Q: What are we starting from, and how does it sit?
The target, a MoaF-like domain-containing protein from Amycolatopsis: MNDFPLTGQIWRIDYGEIAFEHDYRVPGKLSFVLPTDGSTMTVDLAVTKLRDNLYLLRFEDGGYASMVAIEDLAANTVNTTMFVHHDSSMMNFTGKISRVDA
The starting nanobody, numbered sequentially rather than by an antibody scheme: DVQLVESGGGLVQAGGSLGLSCAASGTTISGNNMGWYRQAPGKQREMVATSLYYGFNKYADSAKGRFTISRDNAKNTVYLQMNSLKPEDTAVYYCNYFYVYTYDDDGNYWGQGTQVTVSS

A model of the two together, with the target as the first chain:
């Protein structure tokens, strides 16, 4: 059983210039607000435990982009790659994560 | 139909600043990618800045630290603030709208362009 330890929680993902609140309260799902129009996006979340405190997260938005993120729960950091399907470009973002619903 | 109208171009001395605007009609900029491209005479059009619908911004290396893309959803307008301008920034600047959830160029729309000229 691959339990994601952040399931049931809400976390801030702060990339500096932009931040998101990742809502993990529904198992197997991730919800967040798009800052460009205020809408909520809900996606399927695939999680792989790489080792203690290190998780690989994967989700996509239904056609435009795929996200692969490594969350380090010991350092409270994230390294995210966004793959844009249309032009095959990749963007990388690094940031800090913190729990907000405690 | 999507229409994009750029404004704010002009002549500016090197080291100066200029703000470009792109007003969109026939669609909303909310939830879609907006960008600025430029084309100098005899060169290919190149990306300058893109505001992604996720809210991330992407910049060409030549623009990083000097140019800032931003949006005003209430005015349905995207902006490019250009600081520390150099003569090599001289070009026609085009606003770009990319309709998300397409896998080809059919989703791209372009404005008419606005001339930016930077004198030494």
């Amino acid at each position: 059983m691959n339990d994601f330890p952040l399931t049931g929680q809400i976390w801030r993902i702060d990339y500096g210039e932009i931040a998101f609140e990742h809502d993990y309260r529904v198992p197997g799902k991730l919800s967040f607000v798009l800052p460009t129009d205020g809408s909520t996006m809900t996606v399927d979340l695939a999680v792989t435990k790489l080792r203690d405190n290190l998780y690989l997260l994967r989700f996509e938005d239904g056609g435009y982009a795929s996200m692969v993120a490594i969350e380090d729960l010991a350092a409270n950091t994230v390294n995210t790659t966004m793959f844009v399907h249309h032009d095959s470009s990749m963007m990388n973002f690094t940031g800090k994560i913190s729990r907000v619903d405690a | 139909d999507v229409q994009l109208v750029e404004s704010g171009g002009g002549l500016v001395q090197a080291g100066g600043s200029l703000g470009l605007s792109c007003a969109a009609s026939g669609t909303t900029i909310s939830g879609n990618n907006m960008g600025w491209y430029r084309q100098a005479p005899g060169k290919q059009r190149e990306m300058v800045a893109t505001s992604l619908y996720y809210g991330f911004n992407k910049y060409a290396d030549s623009a990083k630290g000097r140019f800032t893309i931003s949006r005003d959803n209430a005015k349905n307008t995207v902006y490019l603030q250009m600081n520390s301008l150099k003569p090599e920034d001289t070009a026609v600047y085009y606003c770009n709208y990319f309709y998300v959830y397409t896998y080809d160029d059919d989703g791209n729309y372009w404005g008419q362009g606005t001339q930016v000229t930077v004198s030494s």

A: It has no reliable placement on the target, and it is our first baseline. All structures and outcomes here are computed predictions, which real binding may not follow.

Q: What does N33Y+Y53W do, in the binder's CDR1 and CDR2?

A: The prediction is essentially unchanged. With larger aromatics in both loops, the nanobody still finds no definite pose.

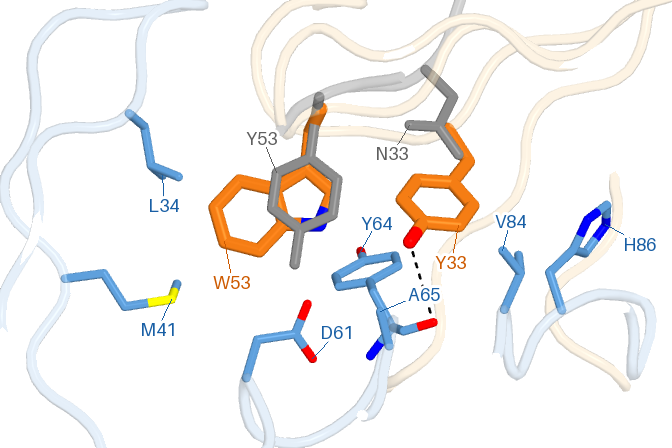
N33Y+Y53W near target L34, D61 and Y64, with old side chains gray, new ones orange and target residues blue. These views use one predicted model apiece and draw its polar contacts as dashes; only those that persist from model to model count as bonds in the text.

Q: And G55P+N57D, both in CDR2?

A: That is a predicted loss. Proline restricts the backbone and aspartate adds charge, but without a settled pose, contacts cannot explain the result.

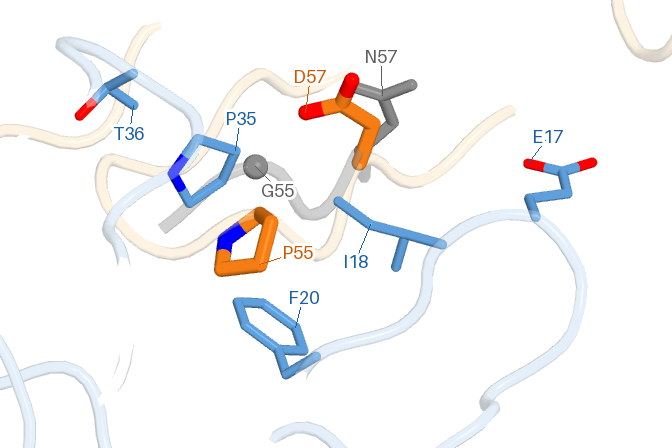
G55P+N57D with target I18, F20 and T36.

Q: How about S30P+G55Y?

A: A predicted loss again, with the placement still uncertain. Both candidates that replace G55 fall behind, so its flexibility may matter, though neither isolates it.

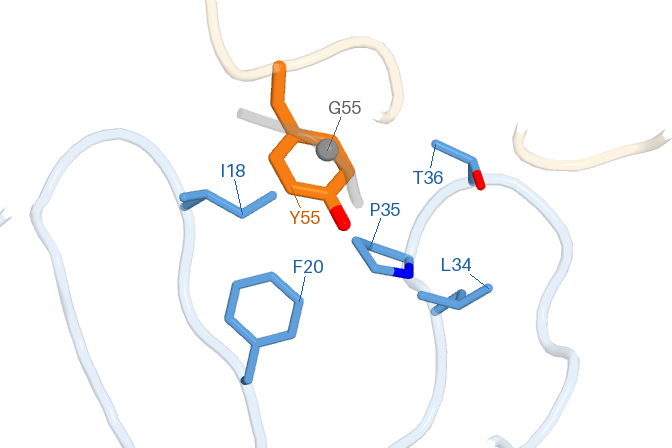
G55Y with target I18, F20 and L34.

Q: What about S30T+N33T in CDR1?

A: The outcome is level with the baseline. These threonines keep both positions small and polar, and the pose stays unresolved.

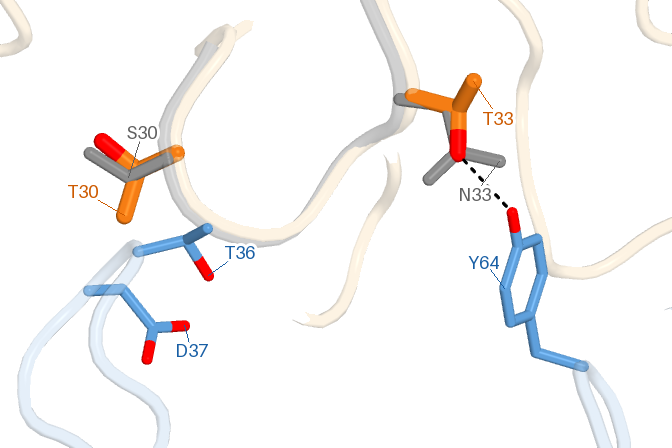
S30T+N33T with target T36, D37 and Y64.

Q: What happens with Y53R+Y103R, in CDR2 and CDR3?

A: This brings a predicted gain and becomes the baseline. A definite pose emerges, with R53 forming a salt bridge to target D61, a backbone hydrogen bond to T36 and a contact with Y64. Arginine can pair with an acid as tyrosine and tryptophan cannot, which plausibly helps. R103 has no lasting contact, but its share cannot be separated.

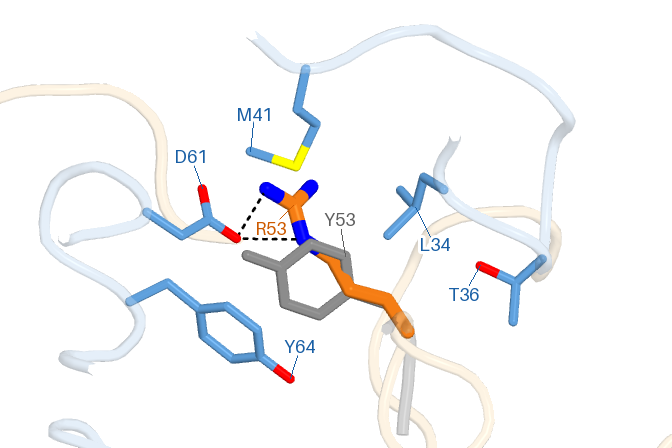
Y53R with target T36, D61 and Y64.

Q: And L52W+Y54S in CDR2?

A: The result is a predicted loss, and the pose becomes uncertain again. In the baseline, L52 rests on target M91, while Y54 lies against F32, L34, Y64, A65 and M82 and hydrogen-bonds to D61. Serine probably cannot fill that space, and tryptophan may crowd its own.

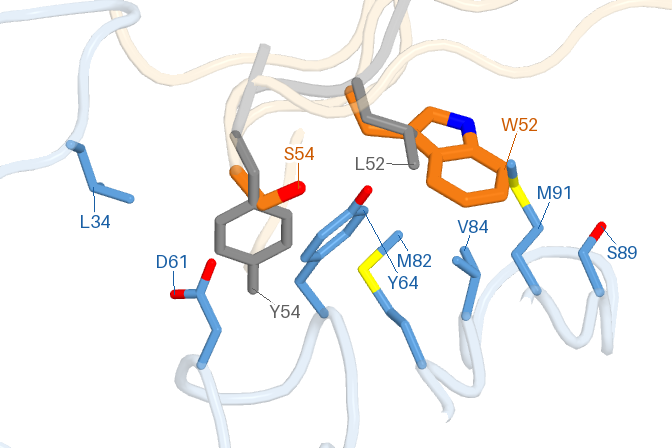
L52W+Y54S with target L34, D61, M82 and M91.

Q: What about S30G+V100F, in CDR1 and CDR3?

A: Both edits are carried forward, on a predicted gain. Where S30 leaned on target D37, G30 only grazes T36 and D37. V100 touched G63 and Y64, while F100 lies against Y64, and binder Y54 now reaches M67. Aromatic packing or a freer CDR1 could help, but the contacts do not settle why.

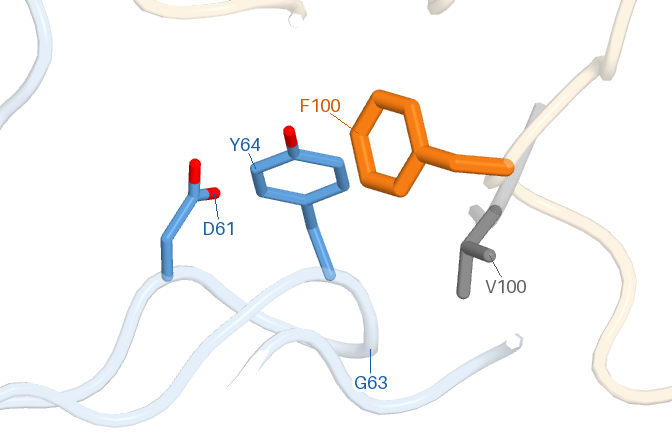
V100F with target G63 and Y64.

Q: How does G31Q+K58L fare, in CDR1 and CDR2?

A: It gives a predicted loss. Q31 hydrogen-bonds to target D37 and S39, while the backbone bond to T36 shifts from G31 to G30. L58 still touches M91 but cannot keep lysine's salt bridge to D87, and binder L52 and Y54 lose M91 and M67, respectively. The new bonds apparently do not compensate.

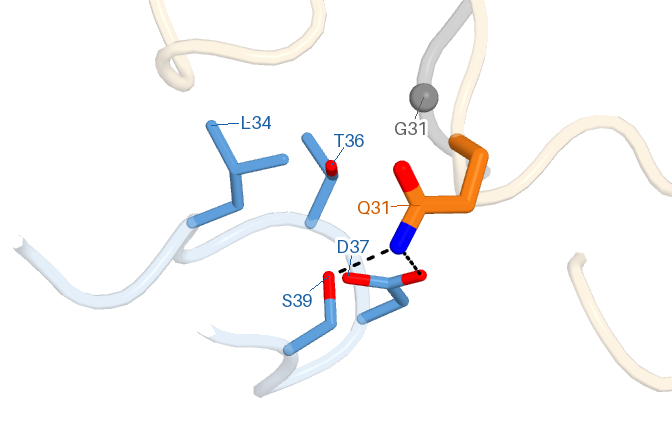
G31Q with target T36, D37 and S39.

Q: And R53V+Y54V?

A: Here the predicted loss is large. V53 retains the backbone bond to target T36 but has no charge for D61. V54 loses the hydrogen bond to D61 and the packing on F32, Y64 and M67. Valines seem too short and nonpolar for a site mixing hydrophobic surface with an acid.

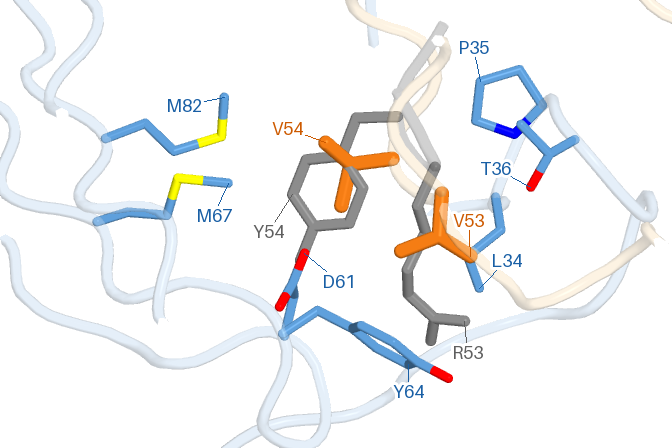
R53V+Y54V with target L34, D61, Y64 and M67.

Q: What comes of F56Y+F98G, in CDR2 and CDR3?

A: There is no appreciable predicted change, so the baseline stays. F56 sat against target I18, F20 and F93, whereas Y56 touches M91, and G98 gives up the contact with H86. Binder N33 loses Y64, while Y54 picks up F20 and Y101 picks up G63, perhaps offsetting the losses.

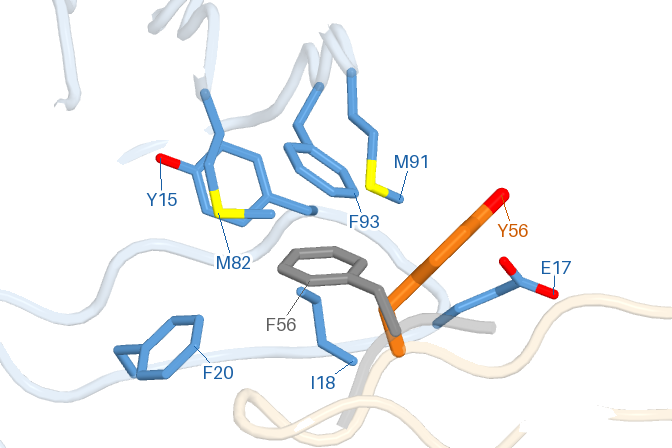
F56Y with target I18, F20, M91 and F93.

Q: What about N33D+M34I in CDR1?

A: A large predicted gain makes this the new baseline. D33 keeps asparagine's packing and hydrogen bond with target Y64 and adds a hydrogen bond to H86, although binder Y54 loses F32. A carboxylate is a good acceptor for tyrosine and histidine, a likely reason. Binder position 34 makes no stable contact before or after, but could contribute through loop shape.

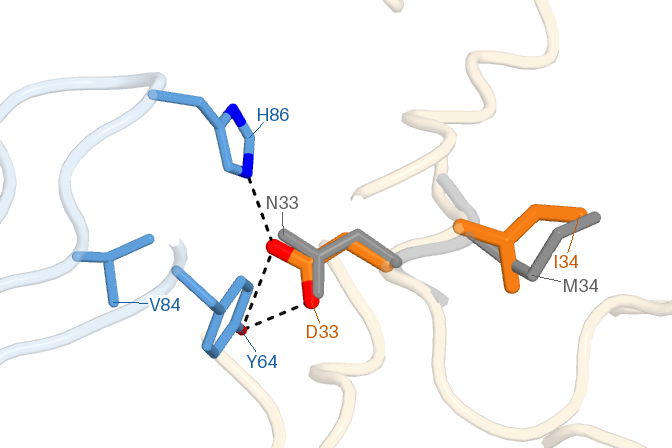
N33D+M34I with target Y64 and H86.

Q: And R53M+F98D?

A: The pair produces a predicted loss. M53 preserves the contacts with target T36 and Y64 but loses L34 and the D61 salt bridge, while D98 hardly reaches H86. Since methionine is long too, the missing charge is a reasonable suspect, though D98 may share the cost.

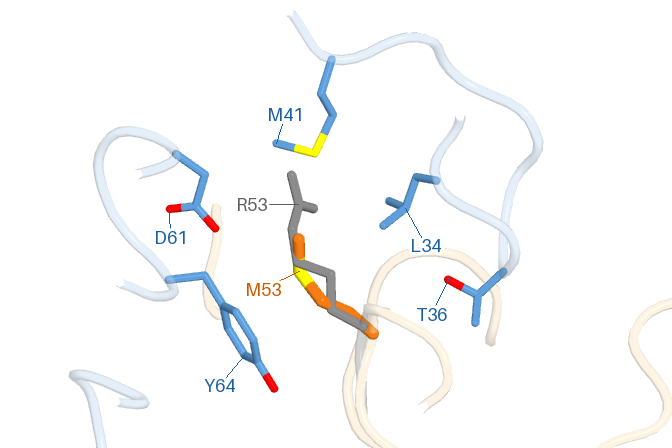
R53M with target L34, T36, D61 and Y64.

Q: What does F98Y+N108D do in CDR3?

A: It leaves the prediction about where it was. Tyrosine rests on target H86 as phenylalanine does, and position 108 has no persistent contact either way.

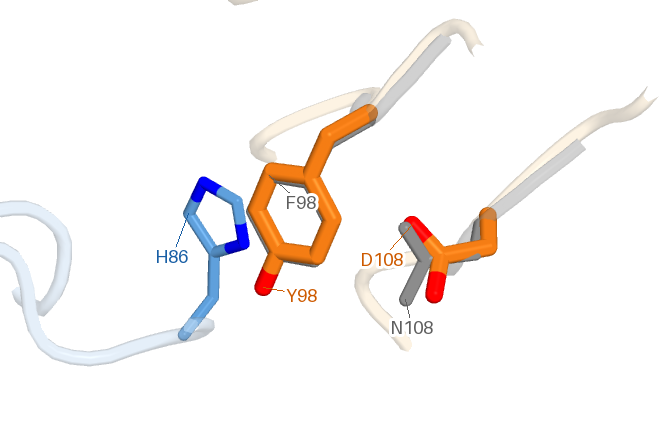
F98Y+N108D with target H86.

Q: How about G30S+L52P?

A: That amounts to a predicted loss. The restored S30 touches target D37, while P52 loses leucine's contact with M91 and only brushes T36 and Y64. Binder K58 also loses its salt bridge to D87, suggesting that proline may distort CDR2.

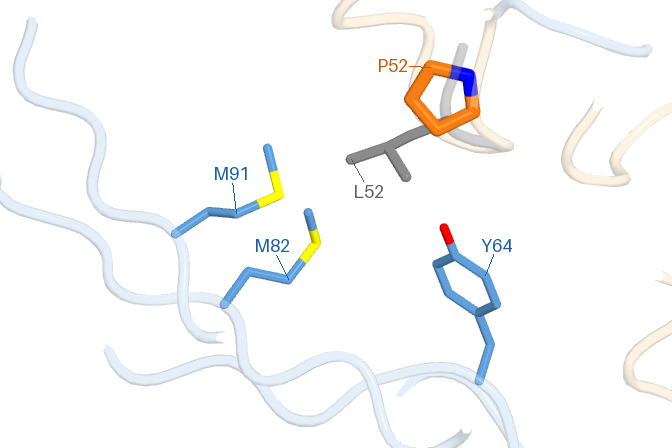
L52P with target Y64, M82 and M91.

Q: And F98Y+G107K?

A: No real predicted difference appears. Y98 keeps the contact with target H86, and K107, like the glycine before it, does not consistently engage the target.

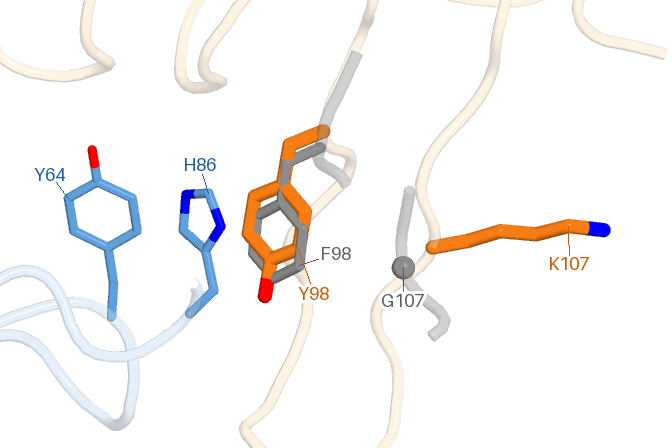
F98Y+G107K with target Y64 and H86.

Q: What happens with G30R+D33I?

A: A large predicted loss follows. R30 goes from glycine's light touch to resting on target D37, without a salt bridge. I33 lies against Y64 and H86, but its side chain cannot hydrogen-bond to either. That supports a need for polar bonding here, although R30 could also be responsible.

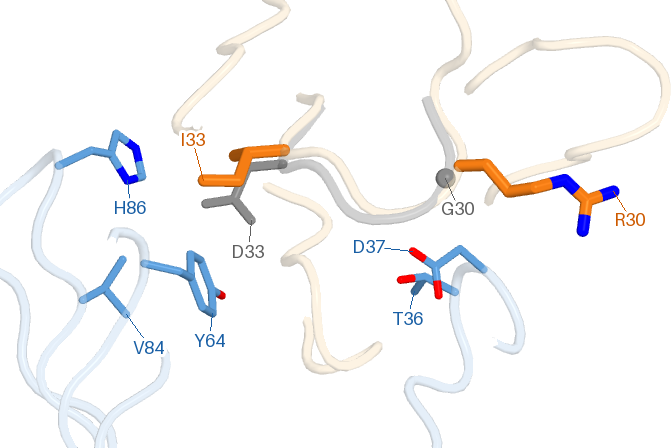
G30R+D33I with target D37, Y64 and H86.

Q: What about G31Y+F98H?

A: This also shows a large predicted loss. H98 still meets target H86, while Y31 scarcely touches D37, and the backbone bond to T36 again moves from G31 to G30. Alongside the glutamine candidate, this suggests position 31 suits glycine, though neither edit comes alone.

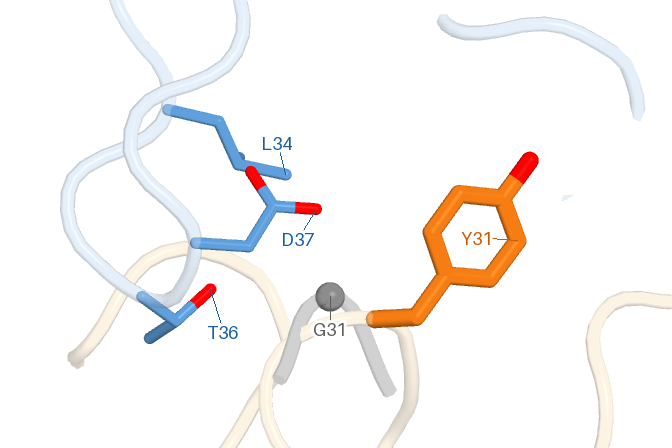
G31Y with target T36 and D37.

Q: And F98Y+T102N?

A: The prediction holds steady, and the baseline remains. Y98 again sits against target H86, while neither threonine nor asparagine at 102 makes a sustained contact.

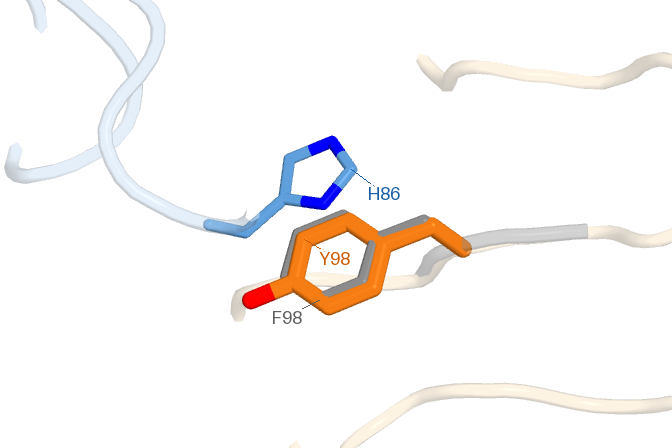
F98Y with target H86.

Q: Which design comes out best?

A: The one carrying S30G+N33D+M34I+Y53R+V100F+Y103R, a large predicted gain over the start, with a confidently modelled interface.
Its sequence: DVQLVESGGGLVQAGGSLGLSCAASGTTIGGNDIGWYRQAPGKQREMVATSLRYGFNKYADSAKGRFTISRDNAKNTVYLQMNSLKPEDTAVYYCNYFYFYTRDDDGNYWGQGTQVTVSS

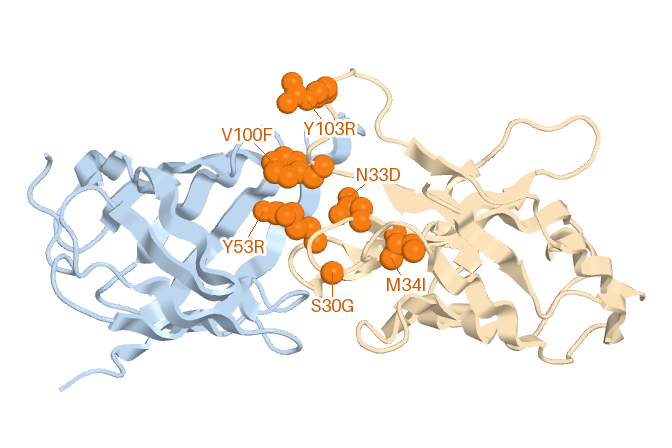
The final complex, with the target pale blue, the binder pale orange and side chains that differ from the start as orange spheres.

Q: What does this target want from a binder?

A: The predictions favor hydrophobic packing combined with well-placed polar partners, much of it from CDR2. Binder R53 supplies a positive charge for target D61, and Y54 hydrogen-bonds to the same acid while its ring covers L34, Y64, M67 and M82. L52 rests on M91, and K58 pairs with D87 and hydrogen-bonds to S89. F56 meets Y15, I18, F20 and F93, though a candidate with tyrosine there holds level.

In CDR1, they favor aspartate at 33 for target Y64 and H86, and glycine at 31 for the backbone bond to T36, which framework R71 and N73 also contact. In CDR3, F100 lies against G62, G63 and Y64, and either phenylalanine or tyrosine at 98 suits H86. Positions 102, 107 and 108 appear tolerant.

Because every candidate pairs its edits, the cautions are inferences: avoid removing the charges at binder 33, 53 and 58, shrinking Y54, replacing the glycines at 31 and 55, or putting proline or tryptophan at 52.